# Reading a nanobody interface with nitrogen regulatory protein P-II

The target is nitrogen regulatory protein P-II from Nitrospirota: MQMLMIVFRSSLKERVDELLRDCDVRQFTEINEAVGQGQSGPAEGAQFYPGTNTIVLVALDDAHVEKVAQAVQAWCRQVEDHPGWQRPSIRVFAFPCTQIA

The starting binder is a nanobody (VHH): QWQLVESGGGLVQAGGSLRLSCTASGFDIKIFTMGWYRQTAGNEREWVAFIKLFGKTLYADSVKGRFTISRDNAKNTVYLQMNSLKPEDTAVYYCATLPLYSNPETSEPLYWGQGTPVTVSS

The site spans two helical stretches of the target, Arg15 to Cys23 and Lys67 to Asp81, along with loop residues Asp24, His82 and Trp85. Numbering runs sequentially along each chain and follows no antibody scheme. All structures and binding outcomes here come from computation, and none has been measured.

Each variant is made from, and compared with, the working design, meaning the best design so far. Mutations are always in the binder.

## 1. Phe54→Tyr

Phe54 in CDR2 rests against target Cys23, Lys67, Gln70 and Ala71. What happens when its ring gains a hydroxyl?

Prediction: The variant is a poorer predicted binder and is set aside. No reliable pose emerges, so it is only an inference that this patch disfavors a polar group at the ring's tip.

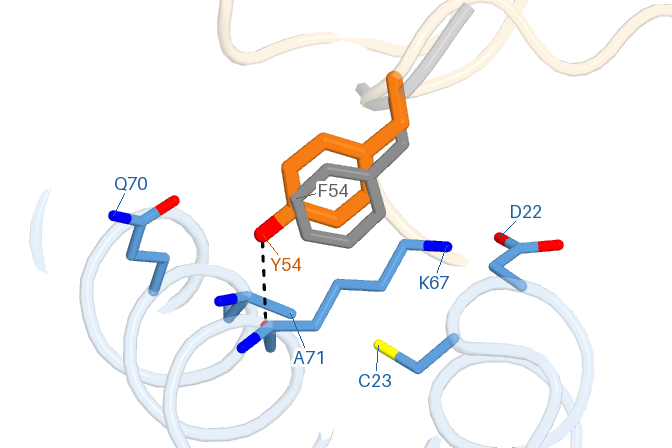
Phe54→Tyr beside target Asp22, Cys23, Lys67, Gln70 and Ala71, with the old side chain gray, the new one orange and target residues blue. Only one of the repeated predictions is pictured each time, with dashes for its possible hydrogen bonds; the text goes by what most predictions agree on, which may be fewer bonds.

## 2. Phe54→Glu

The same ring has target Lys67 among its neighbors. How does a negatively charged glutamate fare in its place?

Prediction: The mutation is predicted to be deleterious, and Phe54 stays. The glutamate cannot be placed with confidence, but any attraction to the lysine seems insufficient to repay the loss of a broad nonpolar surface.

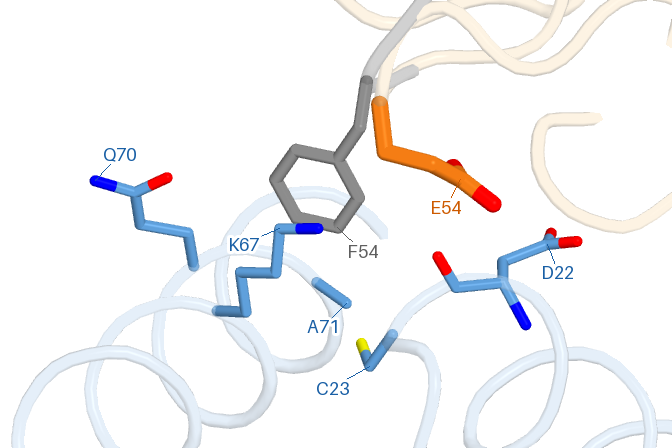
Phe54→Glu laid onto the earlier design's pose, near target Cys23, Lys67, Gln70 and Ala71.

## 3. Tyr101→Phe

Tyr101 in CDR3 lies against target Glu18, Leu19 and Trp75. What follows from removing its hydroxyl?

Prediction: This variant is predicted to bind better and becomes the working design. Phe101 touches the same residues. A plain ring probably suits the leucine and tryptophan while avoiding the cost of stripping water from a hydroxyl.

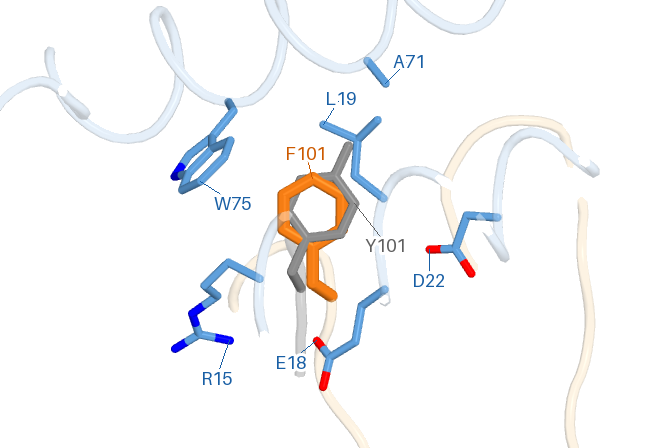
Tyr101→Phe with target Glu18, Leu19, Asp22 and Trp75.

## 4. Pro99→Leu

Pro99 in CDR3 contacts target Trp85. Does a longer, more flexible leucine make a difference?

Prediction: The change is predicted to be roughly neutral, so Pro99 remains. Leu99 keeps the tryptophan contact and also reaches target Arg15 and Gln78. Nonpolar contact with these polar residues apparently adds little.

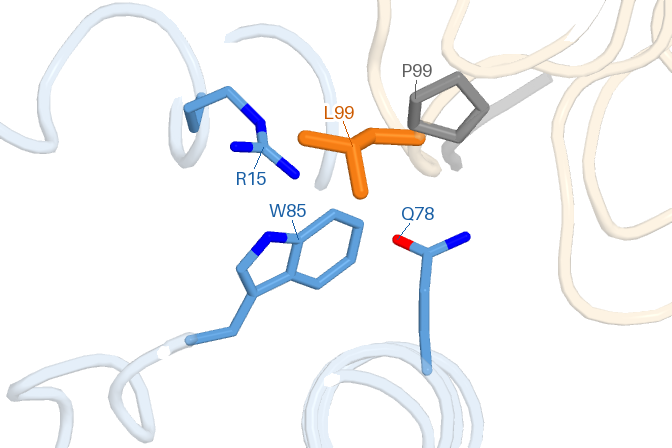
Pro99→Leu among target Arg15, Gln78 and Trp85.

## 5. Phe54→Met and Phe101→Thr

In the working design, Phe54 meets target Lys67, Gln70 and Ala71, while Phe101 meets target Glu18, Leu19 and Trp75. What if a flexible methionine and a small, polar threonine replace them?

Prediction: The pair is predicted to diminish binding greatly and is dropped. There is no dependable pose. Losing both rings plausibly leaves both patches poorly filled, though neither mutation's share is known.

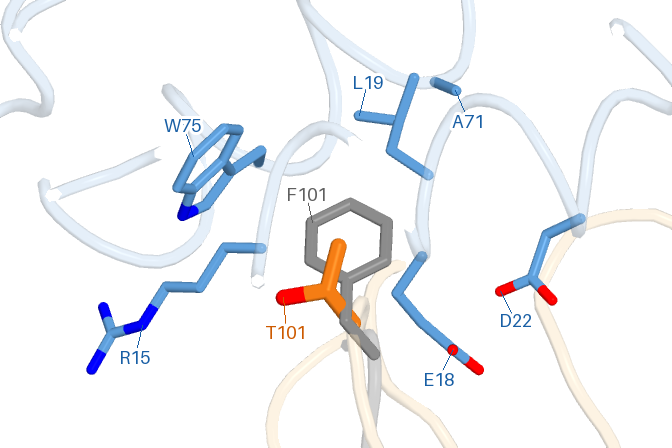
Phe101→Thr near target Glu18, Leu19, Ala71 and Trp75.

## 6. Lys52→His and Phe54→Met

Lys52 in CDR2 forms a salt bridge with target Asp22, and Phe54 adjoins target Lys67, Gln70 and Ala71. How do histidine and methionine compare?

Prediction: This is a far poorer predicted binder, and neither mutation is kept. Its geometry is uncertain. Histidine, shorter and mostly uncharged, could forfeit the salt bridge, and methionine lacks a flat ring, but their effects cannot be separated.

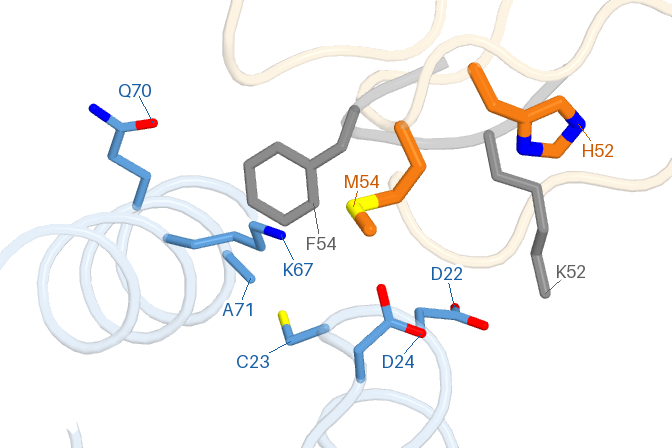
Lys52→His and Phe54→Met with target Asp22, Cys23, Lys67, Gln70 and Ala71.

## 7. Phe101→Lys

Phe101 touches the target's acidic Glu18 as well as Leu19 and Trp75. What does a positive charge do here?

Prediction: The variant is predicted to bind much worse, so Phe101 stays. No trustworthy pose is available, but this single mutation suggests that covering the nonpolar residues matters more than complementing the nearby acid.

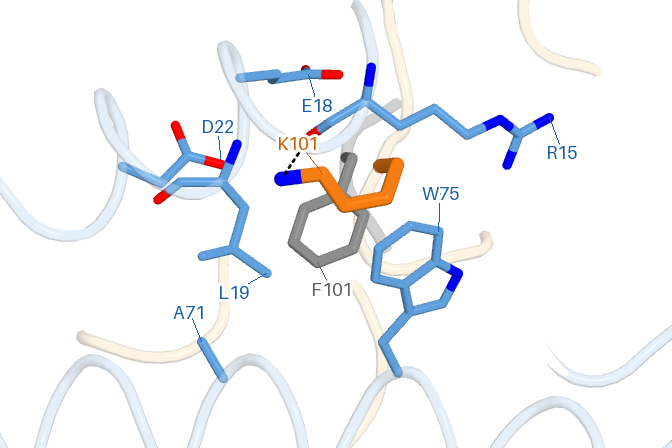
Phe101→Lys beside target Glu18, Leu19, Asp22 and Trp75.

## 8. Pro99→Phe

Pro99 leans on target Trp85. What comes of offering that tryptophan an aromatic partner?

Prediction: Predicted binding is about the same, and the working design stands. Phe99 contacts target Arg15, Trp75, Gln78 and Trp85. As with leucine, touching more of the target brings no clear gain, so nonpolar bulk does not appear to be limiting here.

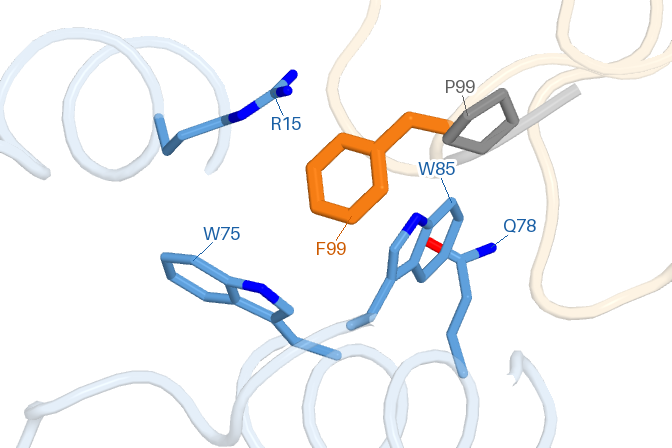
Pro99→Phe among target Arg15, Trp75, Gln78 and Trp85.

## 9. Leu98→Gln and Phe101→Arg

Leu98 in CDR3 only grazes target Gln78, whereas Phe101 sits against target Glu18, Leu19 and Trp75. What happens when both become polar?

Prediction: Together the mutations are predicted to be strongly deleterious, and both are discarded. The new contacts cannot be assigned. Arginine may share lysine's difficulty at position 101, although Gln98 could also contribute.

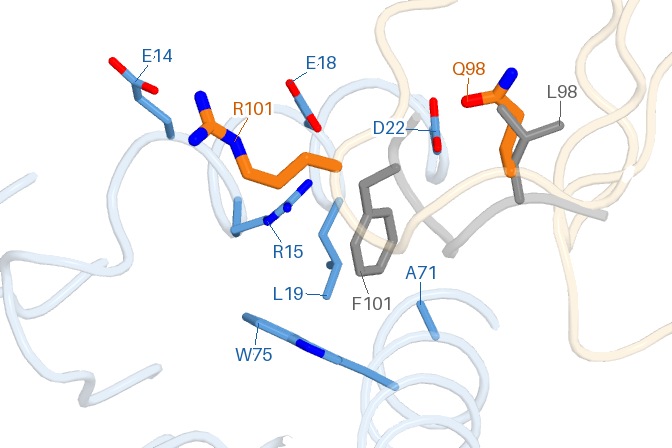
Leu98→Gln and Phe101→Arg laid onto the earlier design's pose, near target Arg15, Glu18, Leu19 and Trp75.

## 10. Phe54→Tyr with Phe101 present

Phe54 still contacts target Lys67, Gln70 and Ala71. How does tyrosine fare there now that the binder carries Phe101?

Prediction: It is again predicted to bind worse, with no reliable pose, and Phe54 is retained. The same result in both backgrounds suggests a local cost of the hydroxyl.

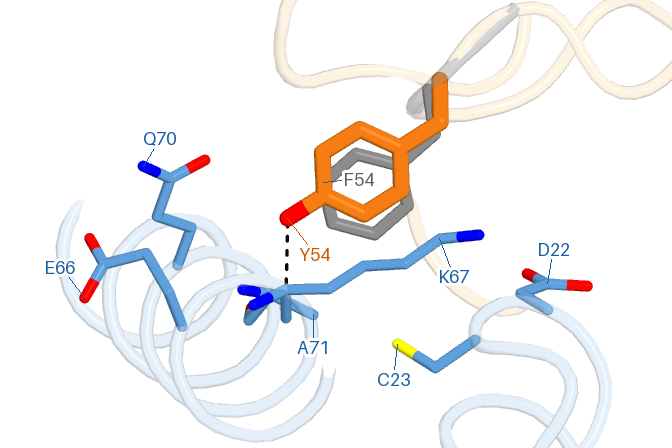
Phe54→Tyr with target Cys23, Glu66, Lys67, Gln70 and Ala71.

## 11. Asp28→Trp and Phe101→Glu

Asp28 in CDR1 makes a salt bridge with target Arg77, and Phe101 covers target Glu18, Leu19 and Trp75. What if the acid becomes aromatic and the aromatic becomes acidic?

Prediction: A much poorer predicted binder results and is not carried forward. Its pose is unresolved. Trp28 cannot form the salt bridge, and Glu101 might be repelled by target Glu18 and Asp22, so either or both could be responsible.

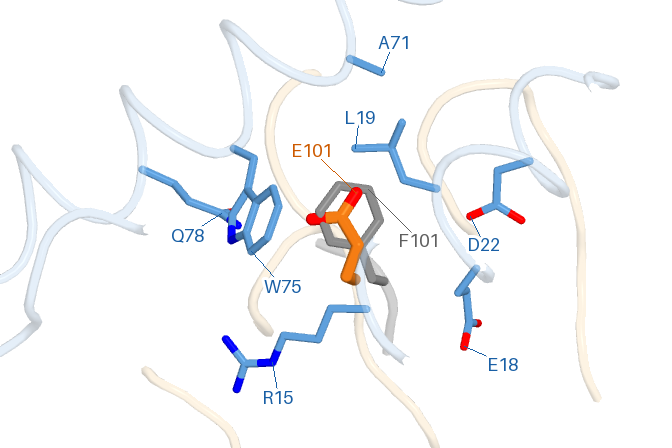
Phe101→Glu near target Arg15, Glu18, Leu19, Asp22 and Trp75.

## 12. Phe54→Asn

Phe54's target neighbors include polar Lys67 and Gln70 alongside Ala71. How does a small amide capable of hydrogen bonding compare with the ring?

Prediction: Asparagine is predicted to diminish binding sharply, leaving the working design as it is. Its placement is uncertain. Taken with tyrosine and glutamate, the result suggests that this patch prefers a large, wholly nonpolar side chain, which can lie along the carbon portions of lysine and glutamine.

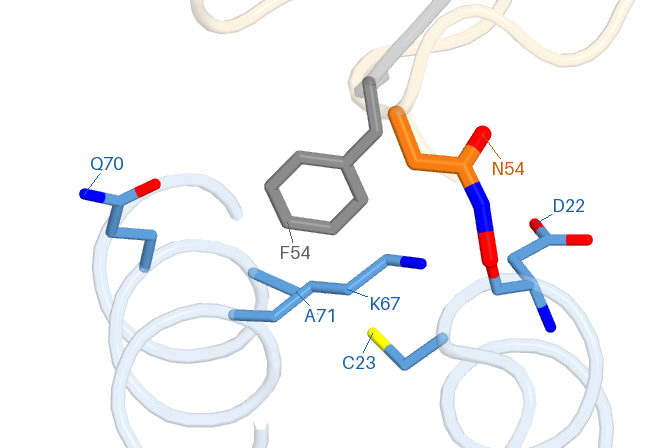
Phe54→Asn beside target Cys23, Lys67, Gln70 and Ala71.

## 13. Ile31→Asp and Lys52→Arg

Ile31 in CDR1 touches target Ala74 and Arg77, and its backbone hydrogen-bonds to target Gln78. Lys52 pairs with target Asp22. What is the net effect of aspartate and arginine?

Prediction: The combination is predicted to be about neutral and is not adopted. Asp31 keeps the backbone bond but loses the nonpolar contacts, while Arg52 bridges to target Glu18 and Asp22. Binder Lys56 gains contact with target Asp22 and a salt bridge to Asp24, and the backbone of binder Leu100 bonds to target Arg15. Gains and losses may cancel, or each may be small.

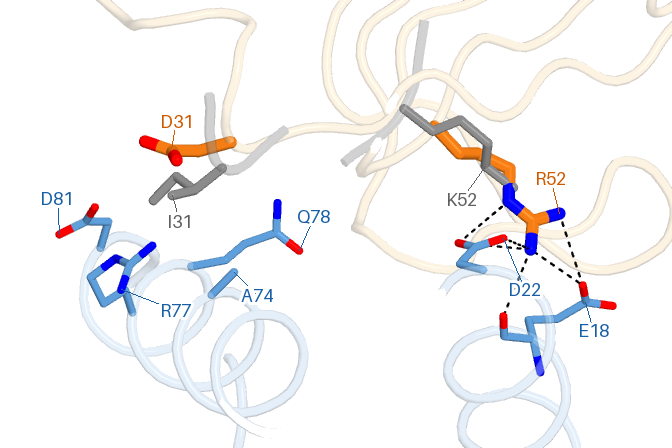
Ile31→Asp and Lys52→Arg with target Glu18, Asp22, Ala74, Arg77 and Gln78.

## 14. Phe54→Leu and Leu100→His

Phe54 abuts target Lys67, Gln70 and Ala71. Leu100 in CDR3 nestles against target Ala74, Trp75 and Gln78, with a backbone hydrogen bond to that glutamine. How do leucine and histidine serve in their places?

Prediction: The variant is predicted to bind far worse and is set aside, with no convincing pose. Leucine may cover less than the ring, and histidine may be too polar for its surroundings, but neither is tested alone.

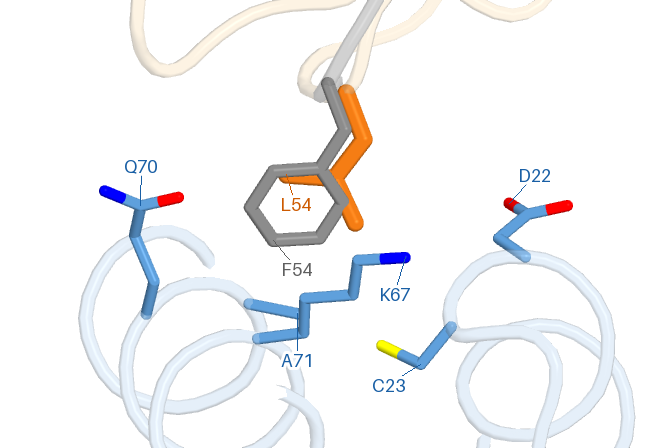
Phe54→Leu near target Cys23, Lys67, Gln70 and Ala71.

## 15. Pro99→Leu and Phe101→Tyr

Pro99 touches target Trp85, and Phe101 touches target Glu18, Leu19 and Trp75. What happens when Leu99 accompanies a return to Tyr101?

Prediction: Predicted binding is essentially unchanged, so Pro99 and Phe101 stay. Leu99 meets target Gln78 and Trp85. Tyr101 contacts target Arg15, Glu18, Leu19, Asp22 and Ala71, leaving Trp75 and hydrogen-bonding to Asp22. That aspartate loses its salt bridge with binder Lys52 and gains contact with binder Phe54, while binder Lys56 pairs with target Asp24.

This rearrangement may offset tyrosine's earlier disadvantage, but the contacts do not settle the matter.

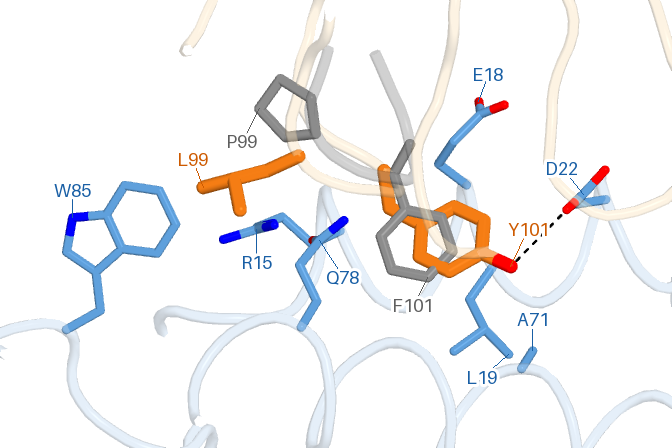
Pro99→Leu and Phe101→Tyr among target Arg15, Glu18, Asp22, Gln78 and Trp85.

## 16. Phe32→Tyr and Pro99→Glu

Phe32 in CDR1 lies against target Gln78, and Pro99 against target Trp85. What do an added hydroxyl and a negative charge bring?

Prediction: The pair is predicted to boost binding greatly, and both mutations enter the working design. Tyr32 keeps its contact and hydrogen-bonds to target Asp81 and His82. Glu99 stays against the tryptophan and forms a salt bridge with target Arg15. Binder framework residue Trp2 now touches target Asp81, while binder Ile31 loses its backbone bond to target Gln78.

Adding polar partners while preserving existing contact probably explains the gain, though neither mutation can be credited alone.

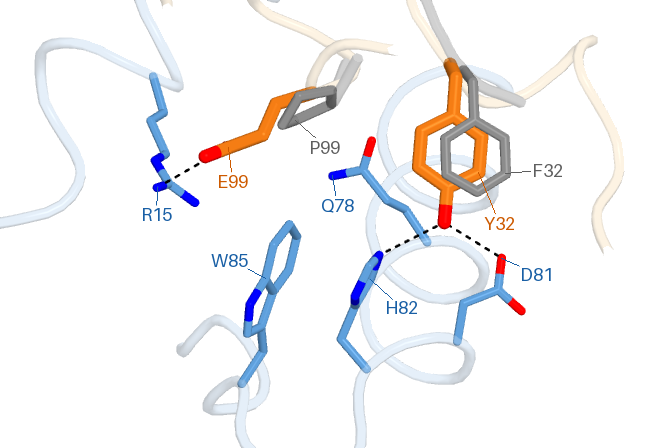
Phe32→Tyr and Pro99→Glu with target Arg15, Gln78, Asp81, His82 and Trp85.

## 17. Ser102→Val

Ser102 in CDR3 makes only glancing contact with target Glu18. How does a branched, nonpolar valine compare?

Prediction: The variant is a better predicted binder and becomes the working design. Val102 rests against target Arg15. Binder Ile31 regains its backbone bond to target Gln78, and binder Lys56 gains a hydrogen bond to the backbone of target Arg21 and a salt bridge with Asp24. Binder Leu100 loses contact with target Trp75. Valine may help by covering part of the arginine or by steadying the loop.

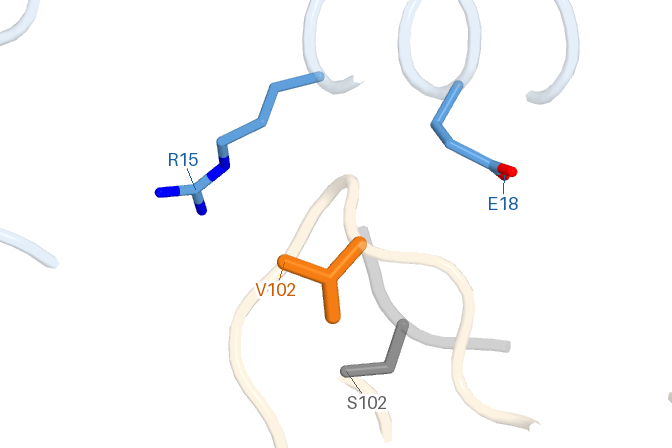
Ser102→Val beside target Arg15 and Glu18.

## The best design and what the target favors

The best design is variant 17: QWQLVESGGGLVQAGGSLRLSCTASGFDIKIYTMGWYRQTAGNEREWVAFIKLFGKTLYADSVKGRFTISRDNAKNTVYLQMNSLKPEDTAVYYCATLELFVNPETSEPLYWGQGTPVTVSS

It carries Phe32→Tyr, Pro99→Glu, Tyr101→Phe and Ser102→Val. It is predicted to bind far better than the start, and its interface is modelled with confidence.

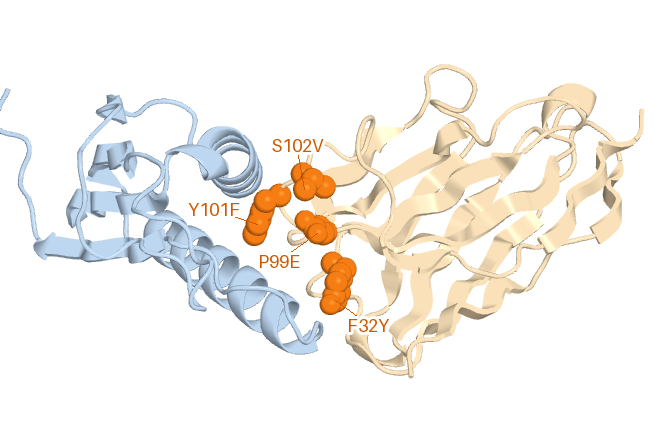
The whole final complex, with the target pale blue, the binder pale orange and side chains that differ from the start as orange spheres.

The predictions favor phenylalanine at binder position 54, against target Cys23, Lys67, Gln70 and Ala71, and at position 101, against target Leu19, Trp75 and their neighbors. Binder Ile31, Leu53 and Leu100 add nonpolar contact around target Ala74, although no variant isolates their contributions.

Around this core, the predictions favor matched polar groups: binder Tyr32 facing target Asp81 and His82, together with binder Glu99 facing target Arg15. A small nonpolar valine at position 102 also suits that arginine. Positive side chains at binder positions 52 and 56 complement target Glu18, Asp22 and Asp24.

The changes to avoid are polar replacements at position 54 and lysine at 101, whose loss of the ring is not rescued by nearby target acids. Threonine, arginine and glutamate at 101 look unfavorable too, but appear only alongside other mutations. Extra nonpolar bulk at position 99 is tolerated without any clear predicted benefit.